# Designing a nanobody against a DUF4279 protein

The target was a DUF4279 domain-containing protein from Bacteroidales: MKKYIYNLQISCSAEEQLDEVSKLLRIEPTKRIGNIWCLEVEETESDEYFDFVDYFLSILEGKFALLELIGVAKSDINIWFLYQYEGQCNIEFSANDLKLLGTSGVRLCISCWPSG

The starting nanobody, numbered sequentially along its chain: QVQLVETGGGLVQAGGSLRLSCAASGRTISKLSVAWFRQAPGTEREFVALIFGKSATIYADSVKGRFVISRDNDKNMAYLQMNSLKSEDTAIYYCGAVEKLPSGRALTPDGYDYWGQGTQVTVSS

Folding the sequences together gives this model.
């Protein structure tokens, strides 16, 4: 069974910032990794993966200036795609998602490994 | 409009399992984002799990690895499989749904337009 994990991760310098990020984005993290605010989405039953770029960037939309005010720079924000593949590792991004990422200045991180 | 009915609640011993069902009518469940929330006495409704898009899911950290949310489009049903139940899981469980999930309010009750009546889950030690 294919398993995809998608994370929006925001590296904070102090625990107080995690609460501030939650208030600003109006969404609670699903987990905290030290001082990293993490919203994790999982997917296990699809032949094509979820459009996590659009989803995570929509959460951040209009918020970058406000995040800067509380000490969170764009360089502190990472979108992760974690993918365990079978056979061939094929990953596809739409032209629109690549444009959104480039315009946003948010880093995309990919970690993939073979099953079995 | 959309109507939701929860079933499957009950009394279970700690370590046990239950499967909650949420029957949708008035709209196909494949076009809905569906979430489970729970409310213990004296608390606000707390996010539990969400399924949206084709098969994307989000879980509260307190239930991750123990609960599984799913949809069955043919039966127009959503489910919450609850395993390794603990006493702190005791609550009224509510099924909520929305056609267009607001990105900033997905894990709070105000992001959802339709609600069931709730089903009681009681976990005894």
């Amino acid at each position: 069974m294919k398993k995809y994990i998608y994370n929006l991760q925001i590296s904070c310098s102090a625990e107080e910032q995690l609460d501030e990020v939650s208030k600003l984005l109006r969404i609670e993290p699903t987990k905290r990794i030290g001082n990293i605010w993490c919203l994790e989405v999982e997917e296990t039953e699809s032949d094509e993966y979820f459009d996590f770029v659009d989803y995570f960037l929509s959460i951040l939309e209009g918020k970058f200036a406000l995040l800067e005010l509380i000490g969170v720079a764009k360089s502190d924000i990472n979108i992760w795609f974690l993918y365990q593949y079978e056979g061939q590792c094929n990953i596809e991004f739409s032209a629109n998602d690549l444009k959104l990422l480039g315009t946003s200045g948010v880093r995309l991180c990919i970690s993939c490994w073979p099953s079995g | 409009q959309v109507q939701l009915v929860e079933t499957g609640g009950g009394l279970v011993q700690a370590g046990g399992s239950l499967r909650l069902s949420c029957a949708a009518s008035g709209r196909t469940i494949s076009k809905l984002s569906v979430a489970w929330f729970r409310q213990a006495p004296g608390t606000e409704r707390e996010f539990v799990a969400l399924i949206f898009g084709k098969s994307a899911t989000i879980y509260a950290d307190s239930v991750k690895g123990r609960f599984v949310i799913s949809r069955d489009n043919d039966k127009n049903m959503a489910y919450l499989q609850m395993n390794s139940l603990k006493s702190e899981d005791t609550a009224i469980y509510y099924c909520g749904a929305v056609e267009k999930l607001p990105s900033g309010r997905a894990l709070t009750p105000d992001g959802y337009d339709y609600w069931g009546q709730g089903t009681q889950v009681t976990v005894s030690s």

All structures and changes in binding described here were predicted by computer, not measured in the lab.

## Around the target's Tyr55 and Glu43

The first mutation was Phe52→Thr, in the binder's CDR2, where the phenyl ring packed against target Val41, Phe50 and Tyr55. The variant ranked far lower than the starting design and yielded no reliable model of the complex. Threonine was probably too small and polar to cover this hydrophobic patch.

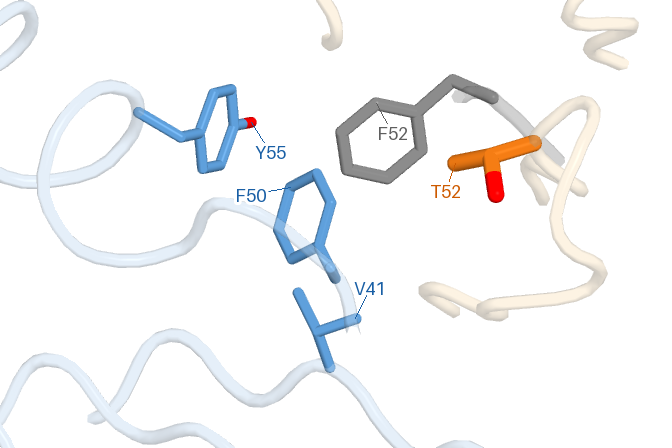
Phe52→Thr beside target Val41, Phe50 and Tyr55, with the old side chain gray, the new one orange and target residues blue. Each close-up shows one of several predicted models, with close polar atoms joined by dashes; the text follows the consensus of the predictions, so the two can differ.

In CDR3, Ala106→Ser added a hydroxyl to a residue that only grazed target Ile27 and Tyr55. The calculation favored it, making it the incumbent, the design to beat. Serine made the same faint contacts, so this model offered no clear explanation.

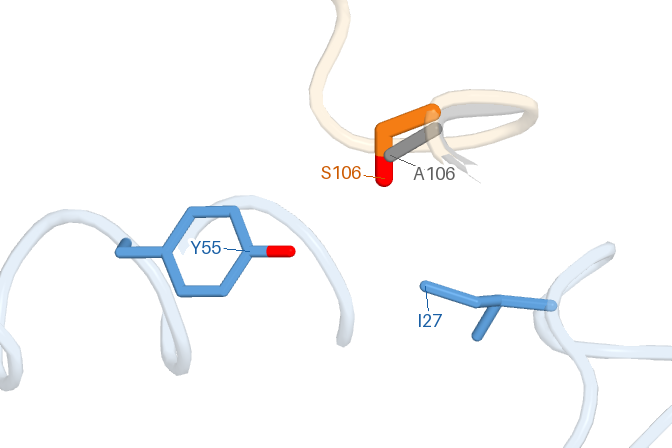
Ala106→Ser with target Ile27 and Tyr55.

Ser55→Ala removed a hydroxyl from a CDR2 residue that packed against and hydrogen-bonded to target Glu43. The ranking hardly moved, and the incumbent stayed. Alanine only brushed the target from Glu42 to Glu45, suggesting that the serine's hydrogen bonds were dispensable.

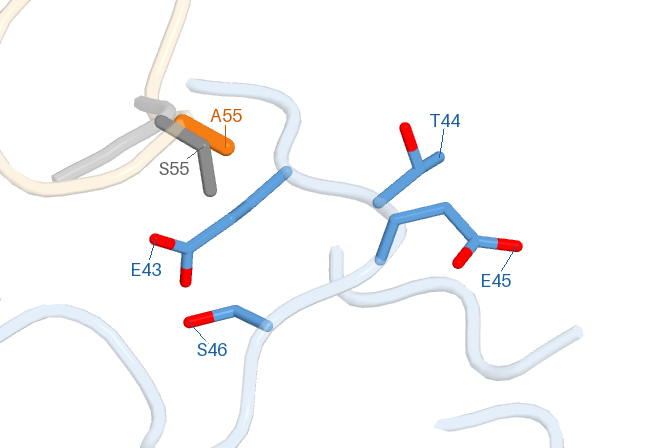
Ser55→Ala with target Glu43, Thr44, Glu45 and Ser46.

## CDR3 and the target's Arg26 loop

Binder Arg105 shared a backbone hydrogen bond with target Arg26, while their positive charges sat close together. Arg105→Leu ranked higher and became the incumbent. Leucine kept only a light contact with Arg26, so relief from charge repulsion may have outweighed the lost bond. Contacts also shifted elsewhere: binder Ile58 and Lys64 reached target Thr30, while Lys64 lost its salt bridge to target Glu42.

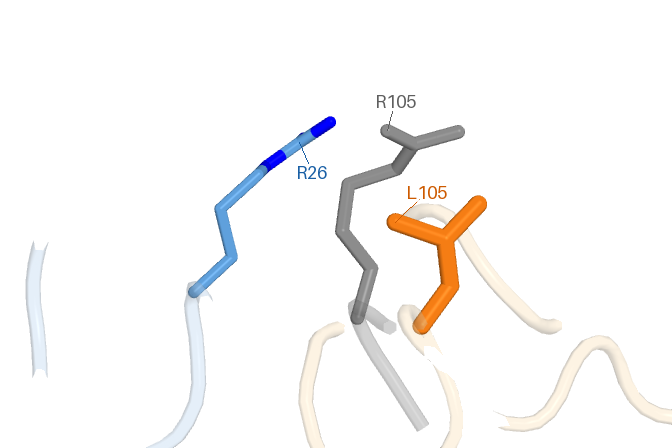
Arg105→Leu with target Arg26.

Leu107→Pro replaced a CDR3 side chain that had rested on target Ile27 in the starting design. It was strongly disfavored, and the model could not place the binder with confidence. Proline restricts the backbone and lacks an amide hydrogen, so it may have distorted the loop.

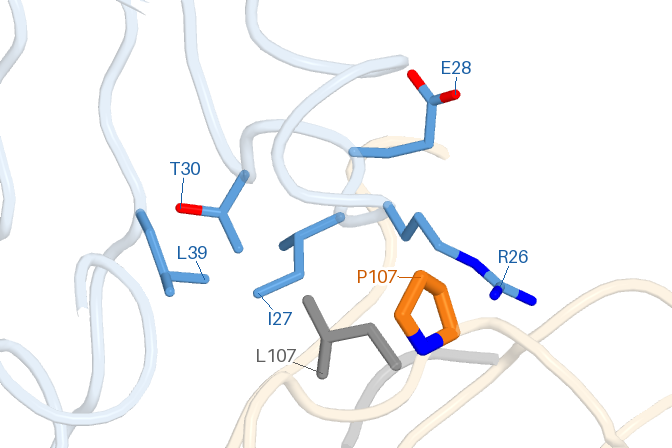
Leu107→Pro with target Arg26, Ile27, Glu28, Thr30 and Leu39.

Binder Gly104 lay lightly against target Leu25, Arg26, Ile27 and Ile59. With Gly104→Thr, the design ranked lower. Threonine skimmed the same residues, but its neighbors rearranged: binder Ser103 gained a hydrogen bond to target Ser58, and binder Asp110 lost a salt bridge to Arg26. The loop may have needed glycine's compactness or flexibility.

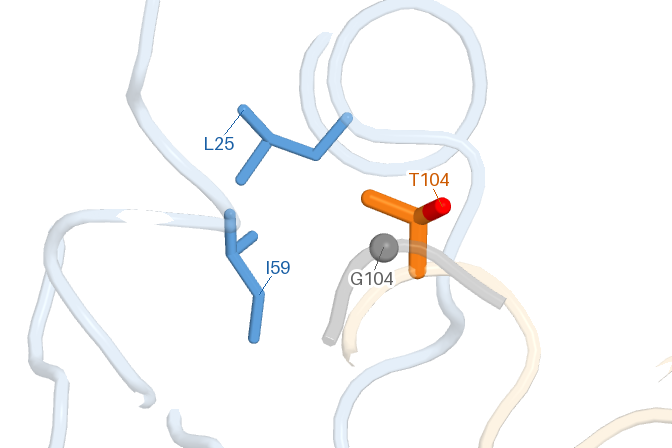
Gly104→Thr with target Leu25 and Ile59.

Gly104→Phe put an aromatic ring in place of the same lightly contacting glycine. This variant ranked far below the incumbent and had no dependable binding pose. The larger side chain fared worse than threonine, consistent with little spare room here.

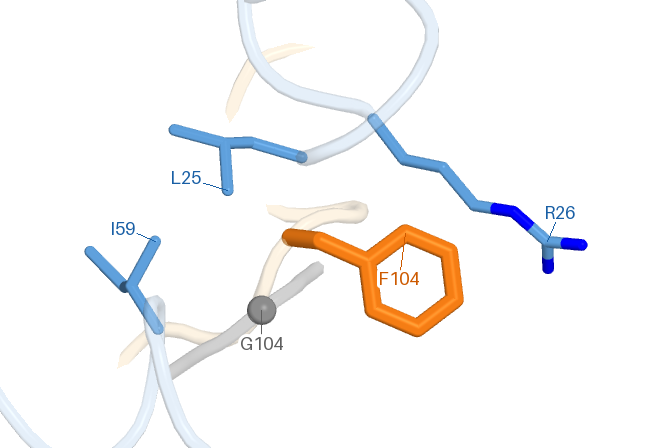
Gly104→Phe with target Leu25, Arg26 and Ile59.

## CDR2 along the Val41 strand

Phe52→Arg exchanged the binder's ring against target Val41, Phe50 and Tyr55 for a long, charged side chain. The calculation heavily disfavored it, leaving the complex without a trustworthy structure. Together with threonine, this suggested that the patch needed a large nonpolar partner, for which length alone was no substitute.

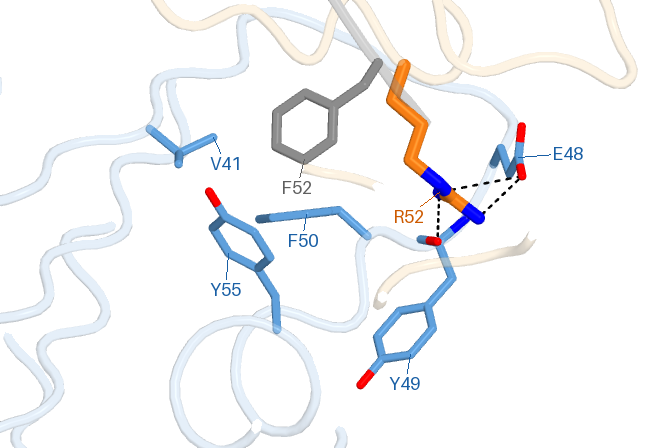
Phe52→Arg with target Val41, Glu48, Tyr49, Phe50 and Tyr55.

Binder Tyr59 made only glancing contact with target Thr30 and Glu42. Tyr59→Phe ranked about level with the incumbent and was not kept. Phenylalanine touched the same residues just as lightly, so the hydroxyl apparently contributed little.

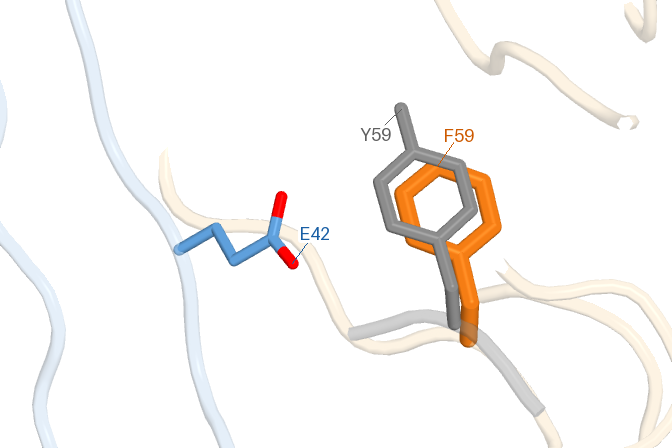
Tyr59→Phe with target Glu42.

Thr57→Asn altered a binder residue that paired backbone to backbone with target Glu42 and also hydrogen-bonded to that backbone through its side chain. The ranking was essentially unchanged, and threonine stayed. Asparagine lost the side-chain bond but preserved the main-chain pairing, probably the more important interaction.

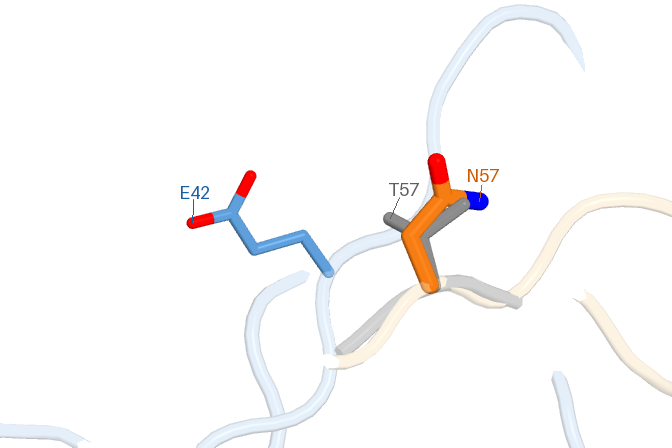
Thr57→Asn with target Glu42.

## The CDR3 loop and the CDR2 turn

Thr108→Ser trimmed a methyl group from a CDR3 residue that just reached target Arg26. The variant ranked higher and took over as incumbent. Serine had no consistent contact with the target, so any benefit may have been indirect, perhaps through the loop's shape.

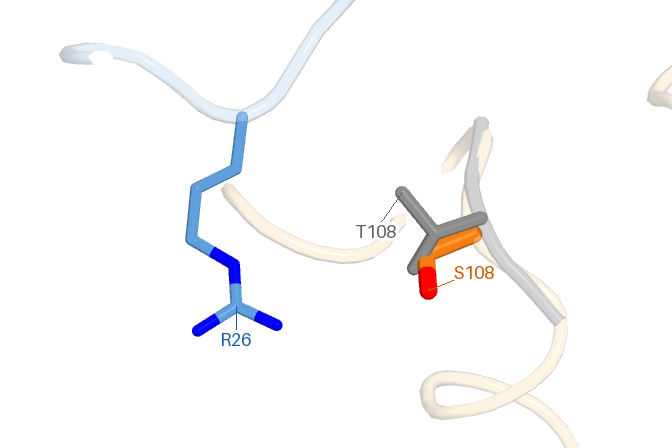
Thr108→Ser with target Arg26.

In this incumbent, binder Ser106 packed against target Tyr55 and hydrogen-bonded to it. Ser106→Ala, a return to the starting residue, ranked far lower. Alanine only grazed target Ile27 and Tyr55, and binder Ile58 also lost its packing on Tyr55. The hydroxyl probably helped anchor the loop, although that bond had not appeared when serine was first introduced.

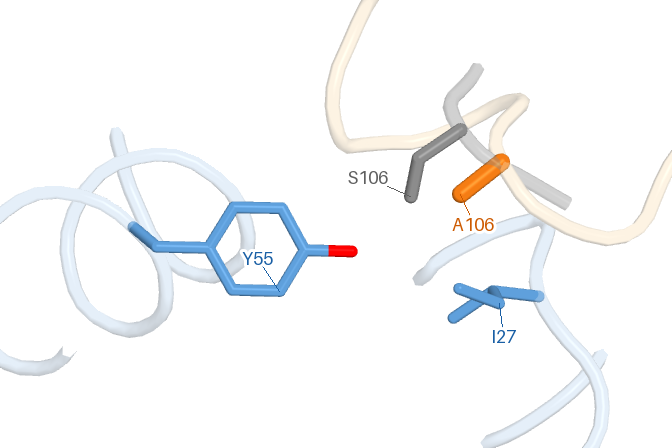
Ser106→Ala with target Ile27 and Tyr55.

Binder Leu107 now sat loosely against target Ile27, Glu28, Thr30 and Leu39. Its isomer, introduced by Leu107→Ile, was strongly disfavored. Isoleucine packed more closely on Ile27 and Glu28, so the contacts did not readily explain the drop. Like proline, it constrains the backbone more than leucine does, which may not have suited this loop.

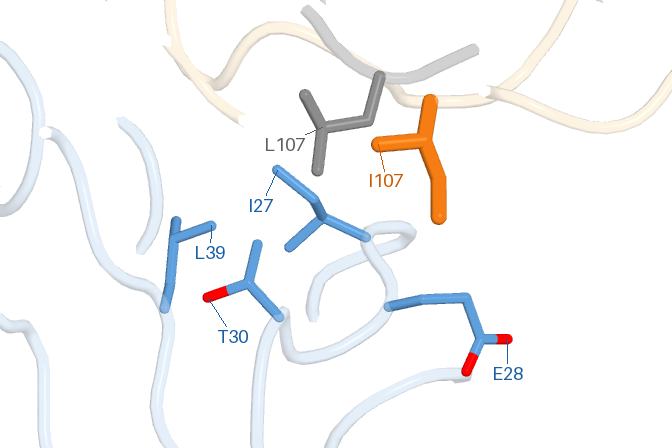
Leu107→Ile with target Ile27, Glu28, Thr30 and Leu39.

Back in CDR2, Ser55→Lys brought a positive charge to the position that hydrogen-bonded to target Glu43. The design ranked much lower. Lysine only skirted target Glu42 through Glu45 and formed no salt bridge despite the nearby acids. Since alanine had lost the same hydrogen bonds without penalty, lysine's bulk or charge was the likelier problem.

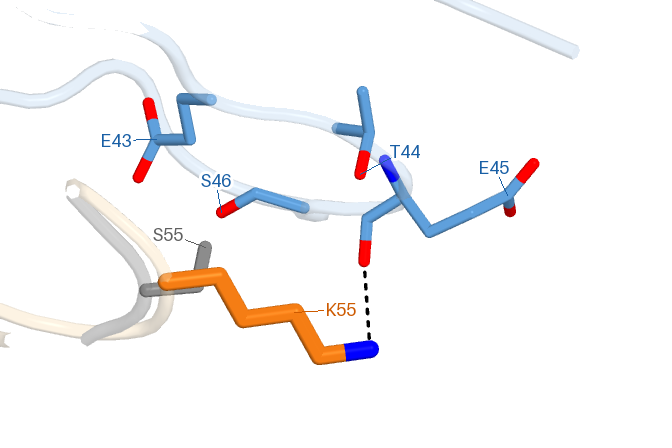
Ser55→Lys with target Glu43, Thr44, Glu45 and Ser46.

Ser103→Pro stiffened CDR3 at a residue that packed on target Tyr55. The calculation rated it about the same, and the incumbent was retained. Proline packed on both Tyr55 and Ser58 of the target helix, suggesting that this part of the loop could accommodate its ring.

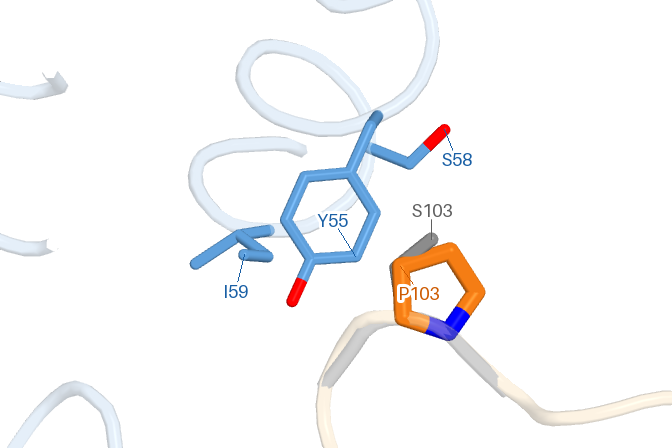
Ser103→Pro with target Tyr55, Ser58 and Ile59.

## What this target wants from a binder

The best design carried Arg105→Leu + Ala106→Ser + Thr108→Ser. It ranked far above the start, with a confidently predicted interface.

Its sequence: QVQLVETGGGLVQAGGSLRLSCAASGRTISKLSVAWFRQAPGTEREFVALIFGKSATIYADSVKGRFVISRDNDKNMAYLQMNSLKSEDTAIYYCGAVEKLPSGLSLSPDGYDYWGQGTQVTVSS

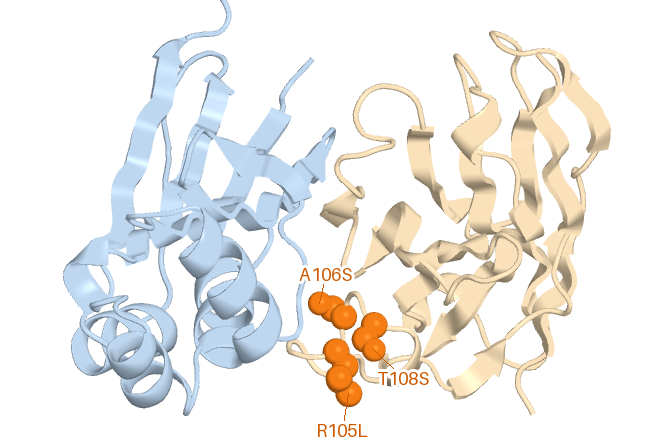
The final complex, with the target pale blue, the binder pale orange and side chains that differ from the start as orange spheres.

The predictions favored a CDR2 that covered the target's hydrophobic patch, with Phe52 against Val41, Phe50 and Tyr55. Small polar or charged replacements there were strongly disfavored. Binder Ala56 and Ile58 added packing, while Lys54 and Lys64 formed salt bridges to target Asp47 and Glu40, though none of these four was varied. Binder position 57 supplied backbone pairing with target Glu42 as either threonine or asparagine. Position 55 accepted small serine or alanine, but not lysine.

In CDR3, the calculation preferred glycine at 104, uncharged leucine at 105 beside target Arg26, serine at 106 to hydrogen-bond with target Tyr55, leucine at 107 and serine at 108. Binder positions 59 and 103 tolerated the substitutions tried. The features it disfavored in this loop were added bulk at 104, arginine at 105, loss of the hydroxyl at 106, and proline or isoleucine at 107.